# Interface mutations in a minibinder against a Streptomycetaceae terminase

The starting design is a 66-residue minibinder that rests its second and third helices against a mostly helical surface of a terminase from Streptomycetaceae. All structures and effects described here are computed predictions, untested by experiment.

Target sequence: MDFADEIAALGNSGRGIWDSVTADYDLSHFELRQLLEIARCADTLDALDADVRENGVMRDNKPNPATVEARQTRIVFARLCAALALPDLDEDEDAPPRYQRLGTRGPYRLVSEGK

Starting binder sequence: FRLSRRLQRLLPRLSPSIAPLMDALMKRMRQVEEYEGGANDEEFRYIMEVAIAVAEKFLKRKPKAQ

Predicted starting complex, target first:
Amino acid sequence: MDFADEIAALGNSGRGIWDSVTADYDLSHFELRQLLEIARCADTLDALDADVRENGVMRDNKPNPATVEARQTRIVFARLCAALALPDLDEDEDAPPRYQRLGTRGPYRLVSEGK
Amino acid sequence: FRLSRRLQRLLPRLSPSIAPLMDALMKRMRQVEEYEGGANDEEFRYIMEVAIAVAEKFLKRKPKAQ
Repeated sequence: MDFADEIAALGNSGRGIWDSVTADYDLSHFELRQLLEIARCADTLDALDADVRENGVMRDNKPNPATVEARQTRIVFARLCAALALPDLDEDEDAPPRYQRLGTRGPYRLVSEGK
Repeated sequence: FRLSRRLQRLLPRLSPSIAPLMDALMKRMRQVEEYEGGANDEEFRYIMEVAIAVAEKFLKRKPKAQ
């Protein structure tokens, strides 16, 4: 249980996800890391959602900053979930994978600056 | 609501232990509609496809022996 401190820091949503999945499924270390990141994103999204519910999606004729951050965090959350849904071989590849740079593997389509 | 019939049929077949994860994914789909006014079809469909993939993965995956 190498994740004890990180698990302890989870909020309600993240802890619910972590506890329920790990109770019934044997996850690899990689899958456990992914699940922990998923759980953290769920907590972040809950906090952002609370802001939006209090202040609305529009503030003073412009988007509430929390909706902008939530959209980005939803994309990260979804990509982490997609990575968890992959087969144990990660992808159906006949050739050696080229994912030594894990920062581009997980989200694959994450576009940073330059837009 | 635009939840896929495929996802709707998969959800009751899943172990209850996956329900919090599935609920979180469905909550994100609702948030896309709520925050974006239903205009962001690309994100909604992507999250829907992810939810289906997760559901199918965990239907195939054997839980721990009880």

Binder helix 2 begins near target I17, S20, V21 and D24, crosses target F77, and ends beside a charged patch that includes target D46, D49 and R74. Helix 3 runs along target A78, C81, A82 and A85, and the binder's C-terminal loop lies over target Y25 and D26.

Mutations always refer to the binder. Each mutant is made from and compared with the reference, the best design so far, which is initially the starting design.

## The two helices and the C-terminal loop

A53→L, in helix 3, is predicted to be harmless. The alanine only grazes target A85, and leucine does the same, so the added hydrophobic bulk finds no new surface to cover.

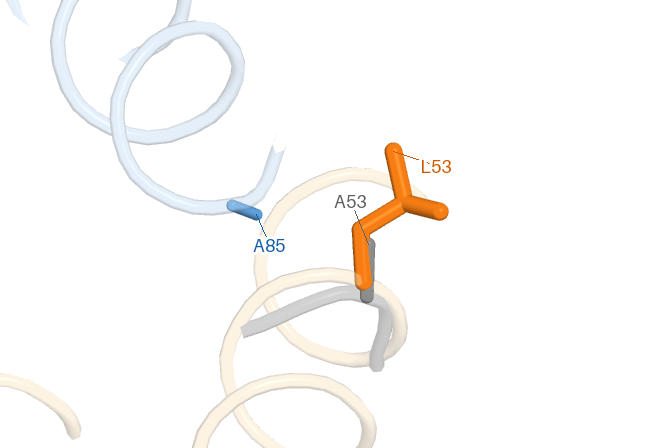
A53→L beside target A85, with the old side chain in gray, the new one in orange and the target in blue. Each close-up shows one of several predicted models, with close polar atoms joined by dashes; the description keeps to bonds found in a majority of the models.

F58→M, also in helix 3, leaves predicted binding about the same. The phenylalanine lies against target V21, Y25 and L84, whereas methionine keeps only Y25. Elsewhere, gains such as a salt bridge from binder K64 to target D26 accompany losses such as the bridge from binder E34 to target R53. A flexible nonpolar side chain appears to be an adequate substitute for the ring.

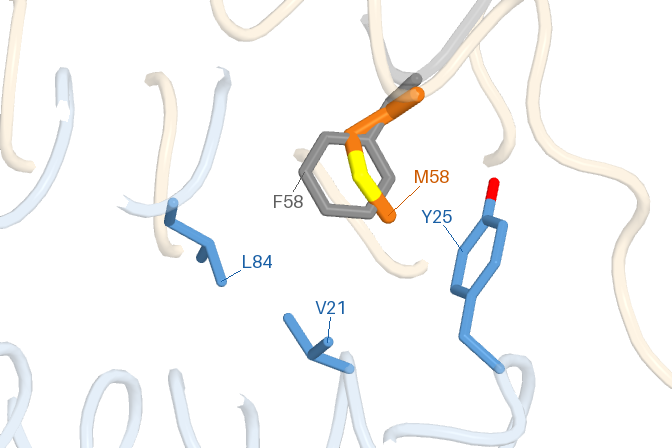
F58→M with target V21, Y25 and L84.

The calculation is indifferent to E34→L, in helix 2. The glutamate forms a salt bridge with target R53 but also sits near the like charge of target D49; leucine makes no lasting contact. Removing an attraction and a repulsion together may leave little net change.

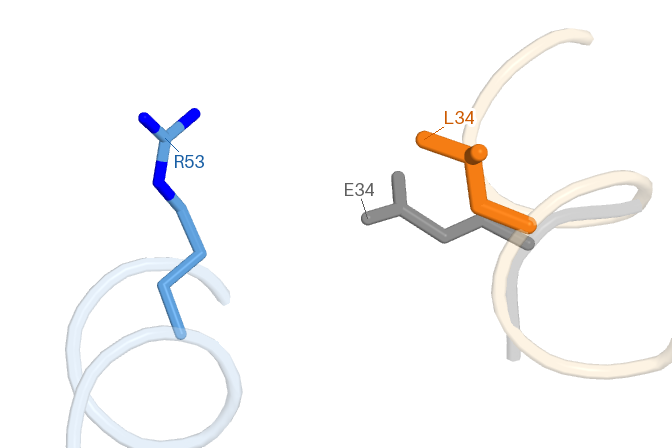
E34→L with target R53.

K62→L, in the C-terminal loop, is predicted to be neutral. Both residues merely brush target Y25, which suggests that the interface depends little on the chemistry of this side chain.

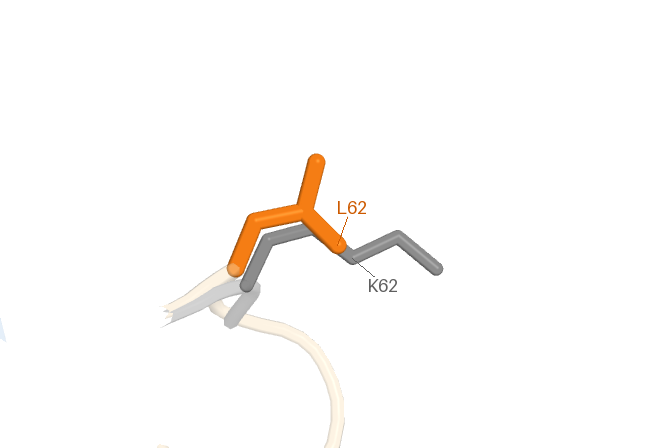
K62→L, with no target residue near enough to be drawn.

F58→R is predicted to diminish binding. Arginine gives up the contacts with target V21 and L84 and scarcely reaches Y25. Binder K57 and R61 also lose their hydrogen bonds to the backbone of target L86 and D26, respectively, although binder S17 and Y46 gain contacts. Since methionine loses V21 and L84 without penalty, the likelier cause is a charge introduced at a nonpolar patch, together with the looser hold on Y25 and the disturbed neighbors.

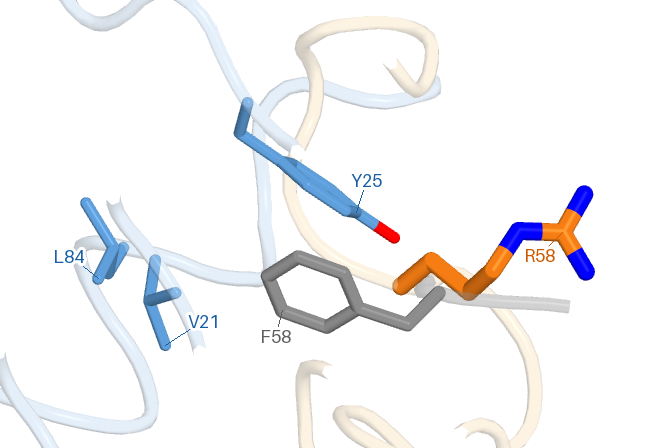
F58→R with target V21, Y25 and L84.

Y46→F, in helix 3, is expected to bind about as well as the reference. Either ring rests against target A78 and R79, so the tyrosine hydroxyl seems dispensable.

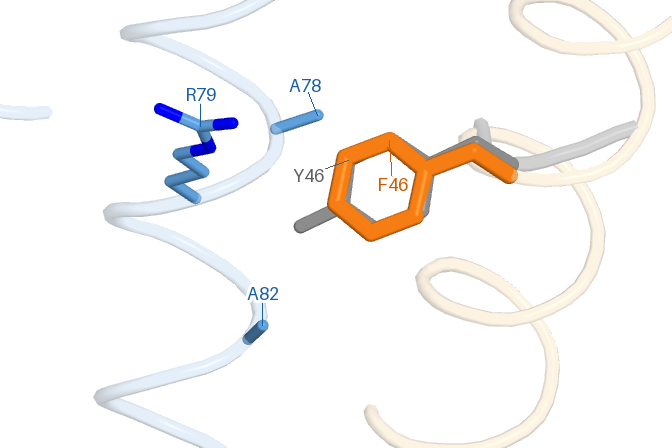
Y46→F with target A78, R79 and A82.

I18→M, early in helix 2, is predicted to be harmless. Isoleucine contacts target V21 and Y25, while methionine retains only Y25. The backbone hydrogen bond from binder S17 to target S20 also disappears, as does the contact of binder V50 with target A78. The remaining nonpolar contact may be sufficient here.

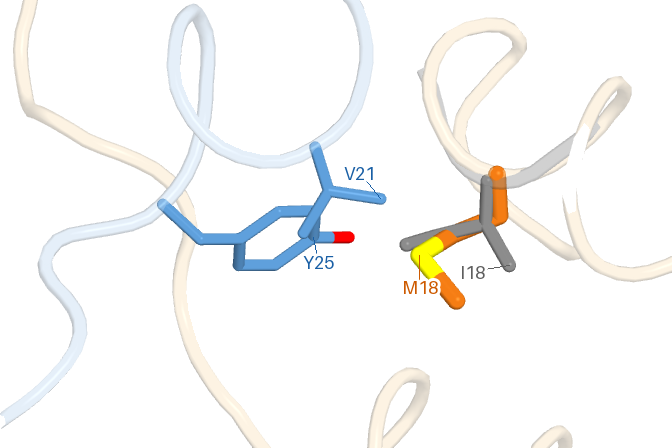
I18→M with target V21 and Y25.

V32→A, further along helix 2, is neither favored nor disfavored by the calculation. Valine leans against target R74, which the shorter alanine hardly reaches. Binder Q31 gains a contact with that arginine and may compensate. Binder P20 meanwhile leaves target G16, and binder E34 no longer sits close to target D49.

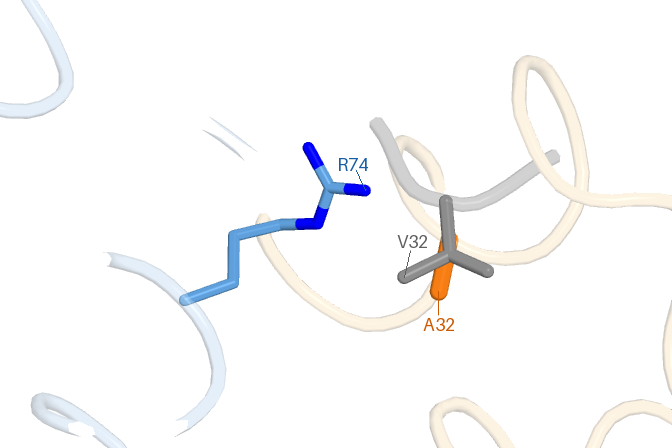
V32→A with target R74.

## Helix 3 opposite target R74, and the N-terminus

I47→R is predicted to boost binding. Isoleucine makes only a glancing contact with target A78, whereas the longer, polar arginine donates a hydrogen bond to the backbone of target R74. Binder R28 gains a salt bridge with target D49, and binder Q31 and E36 gain contacts with target R74 and R71, respectively. Binder P20 and V32 lose their contacts with target G16 and R74, and the like-charge pairing of binder E34 with target D49 disappears.

Several of these shifts also occur in the neutral V32→A mutant, so the benefit more plausibly comes from the new hydrogen bond and the added contacts of R28 and E36. This mutant replaces the starting design as the reference.

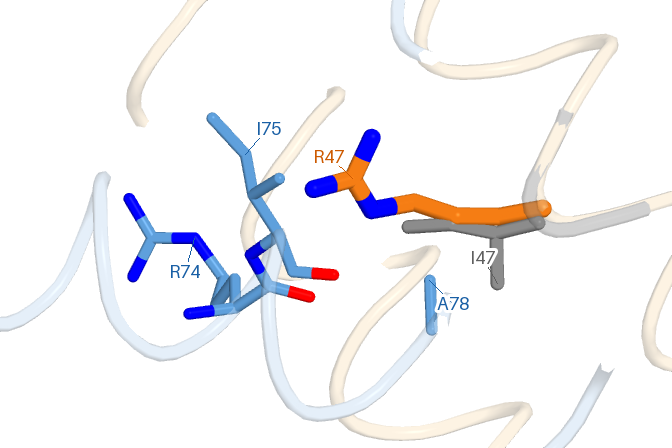
I47→R with target R74, I75 and A78, the old binder superimposed on the new pose.

F1→S, at the N-terminus, is favored by the calculation. Neither residue has a persistent contact with the target, so the contacts do not explain the gain. Replacing a hydrophobic terminal residue with a small polar one might suit the binder itself, but this is conjecture. The mutation is carried forward, and the reference now contains F1→S + I47→R.

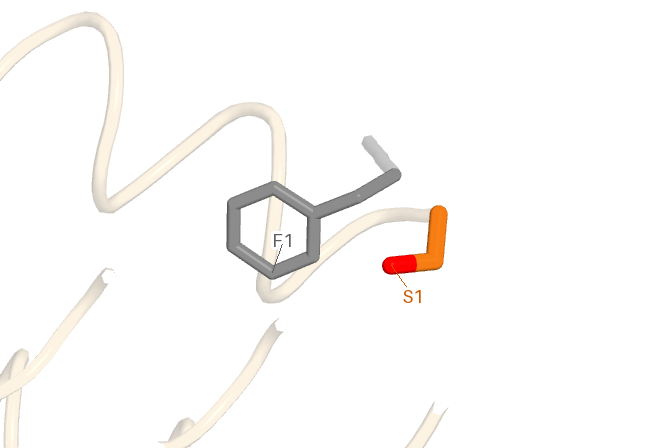
F1→S, with the old binder superimposed on the new pose and no target residue near enough to be drawn.

## The start of helix 2

L21→F is expected to give a far weaker binder. Leucine sits against target I17; phenylalanine keeps that contact, reaches target V21 and adds a backbone hydrogen bond to target S20. However, binder P20 loses target I17, and binder K27 loses a salt bridge that it makes with target D49 in the reference. The ring may be too bulky for this site, shifting how the helix sits despite the extra local contacts.

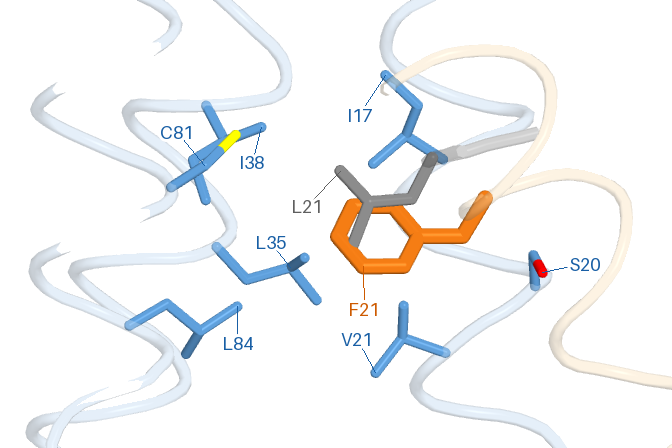
L21→F with target I17, S20, V21, L35, I38, C81 and L84.

I18→M, now made in the reference carrying F1→S + I47→R, is again predicted to be neutral. This time methionine keeps both of isoleucine's partners, target V21 and Y25. Binder F58 loses target V21, while binder A24 gains target F77. The two results suggest that either nonpolar side chain serves at this position.

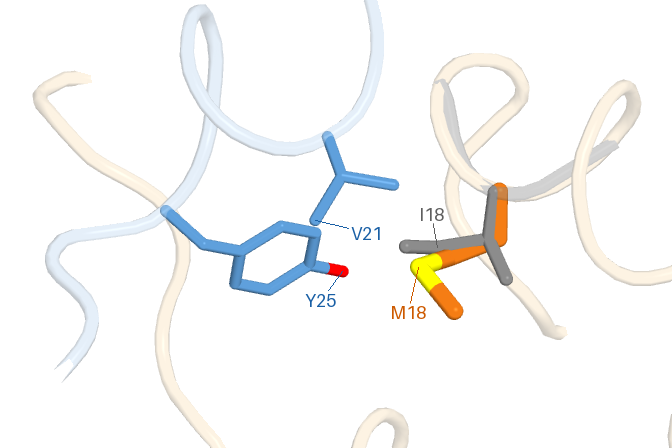
I18→M with target V21 and Y25.

S17→P is strongly disfavored by the calculation. Proline preserves the backbone hydrogen bond to target S20 and still touches target D24, but it lacks the hydroxyl with which serine can hydrogen-bond to that aspartate. Binder S15 also loses its contact with target Y25, while binder A24 gains target F77. The missing hydrogen bond is a plausible cause, although proline's rigid backbone may also alter the entry into the helix.

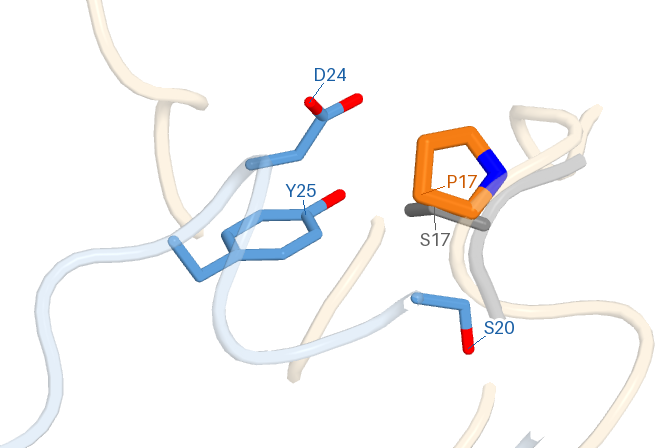
S17→P with target S20, D24 and Y25.

## Helix 3 and the loop leading into it

K60→R, at the end of helix 3, has little effect on predicted binding. Lysine makes marginal contact with target D92, and arginine has no steady partner. Binder K57 gains a contact with target L84 and binder S15 loses target Y25. The result is consistent with a conservative exchange at the rim of the interface.

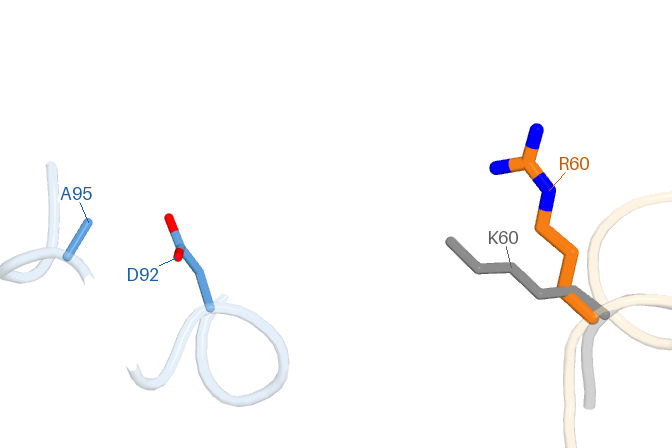
K60→R with target D92 and A95.

A53→M is predicted to be harmless but no help. Methionine settles against target A85, which alanine only skims. Taken with the leucine mutant, this suggests that the position has room for larger side chains but offers little reward for them.

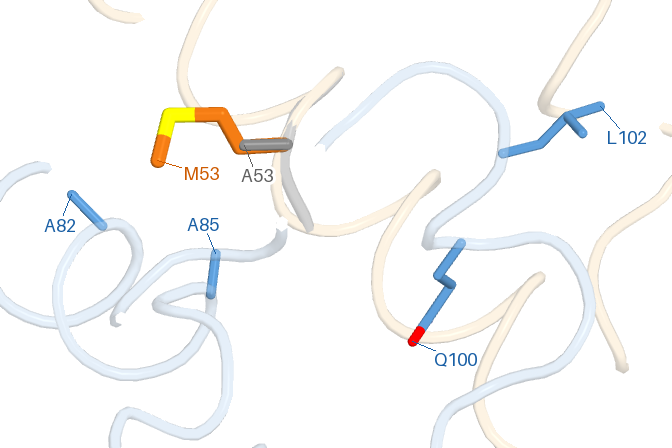
A53→M with target A82, A85, Q100 and L102.

The helix 3 mutant R45→T is expected to bind much like the reference. Neither side chain engages the target consistently, which probably explains why the positive charge can be spared.

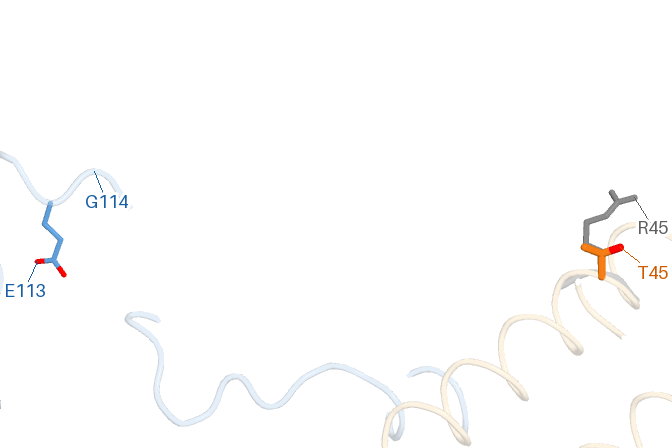
R45→T with target E113 and G114.

K57→F, also in helix 3, comes out about even in the calculation. In the reference, lysine forms a salt bridge with target E31, hydrogen-bonds to the backbone of target L84 and L86, and touches A85. Phenylalanine gives up the polar interactions and lies against L84 and A85. Binder A24 and A53 gain contacts with target F77 and L86, respectively, while binder F58 loses target L27. The new nonpolar packing may offset the lost bonds; the reference keeps its lysine.

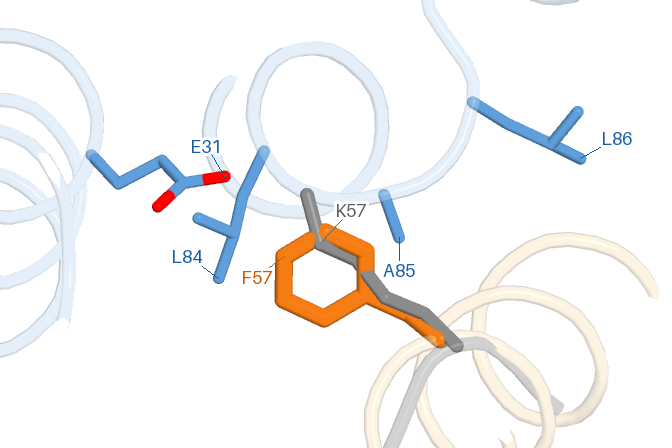
K57→F with target E31, L84, A85 and L86.

N40→Y, in the loop between helices 2 and 3, is predicted to be very harmful. Neither residue holds a contact with the target, and the only change elsewhere is that binder A24 gains target F77, so the contacts do not account for the result. Asparagine adopts turn conformations that are less favorable for tyrosine, and it may help this loop position the two helices.

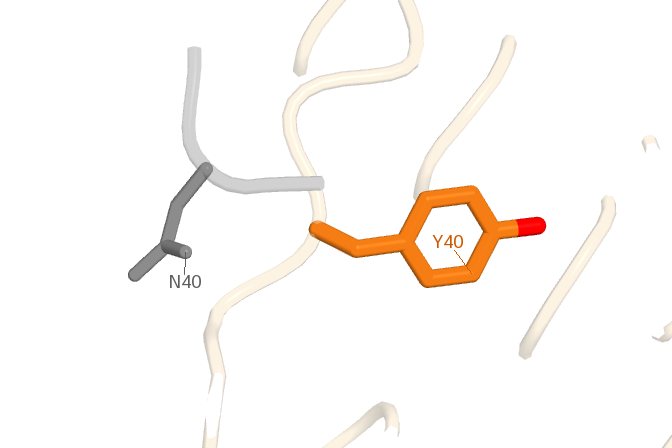
N40→Y, with the old binder superimposed on the new pose and no target residue near enough to be drawn.

## The interface as a whole

The best design is F1→S + I47→R. It is expected to be a stronger binder than the starting design, and its interface is predicted with confidence.

Final binder sequence: SRLSRRLQRLLPRLSPSIAPLMDALMKRMRQVEEYEGGANDEEFRYRMEVAIAVAEKFLKRKPKAQ

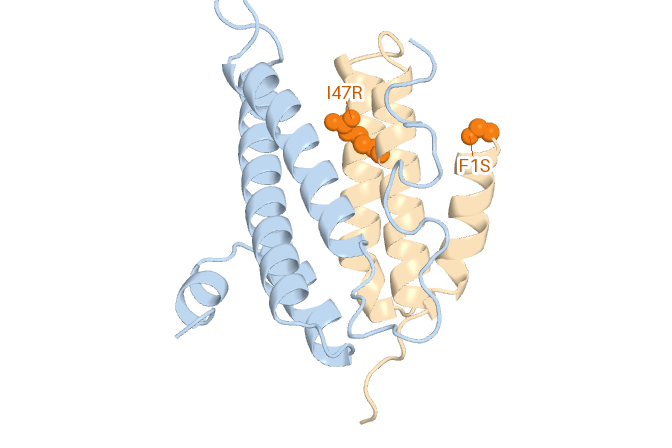
The final complex, with the target in pale blue, the binder in pale orange and the side chains from F1→S + I47→R as orange spheres.

The predictions favor a binder that covers this target's nonpolar surface with hydrophobic side chains of suitable size. Binder I18, L21 and F58 cover the patch formed by target I17, V21, Y25 and L84, while binder L25, V50 and V54 cover target F77, C81 and A82. Methionine is tolerated at binder positions 18 and 58, and either tyrosine or phenylalanine at 46, but leucine is much preferred to phenylalanine at 21.

Around this center, the predictions favor polar partners: serine at binder position 17 for target D24, and arginine at 47 for the backbone of target R74. In the final model, binder K27 and R28 pair with target D46 and D49, binder E36 pairs with target R71 and R74, and binder R61 and K64 hold the target loop around Y25 and D26, although no mutant tests these residues directly. Binder position 57 accepts either lysine's polar bonds or phenylalanine's packing. Away from the target, serine is preferred to phenylalanine at position 1, and asparagine is best retained at 40.

The calculations argue against a bulky ring at binder position 21, proline at 17, arginine at 58 and tyrosine at 40. The substitutions tried at positions 32, 34, 45, 53, 60 and 62 bring no predicted gain, and an added contact does not by itself signal a better design.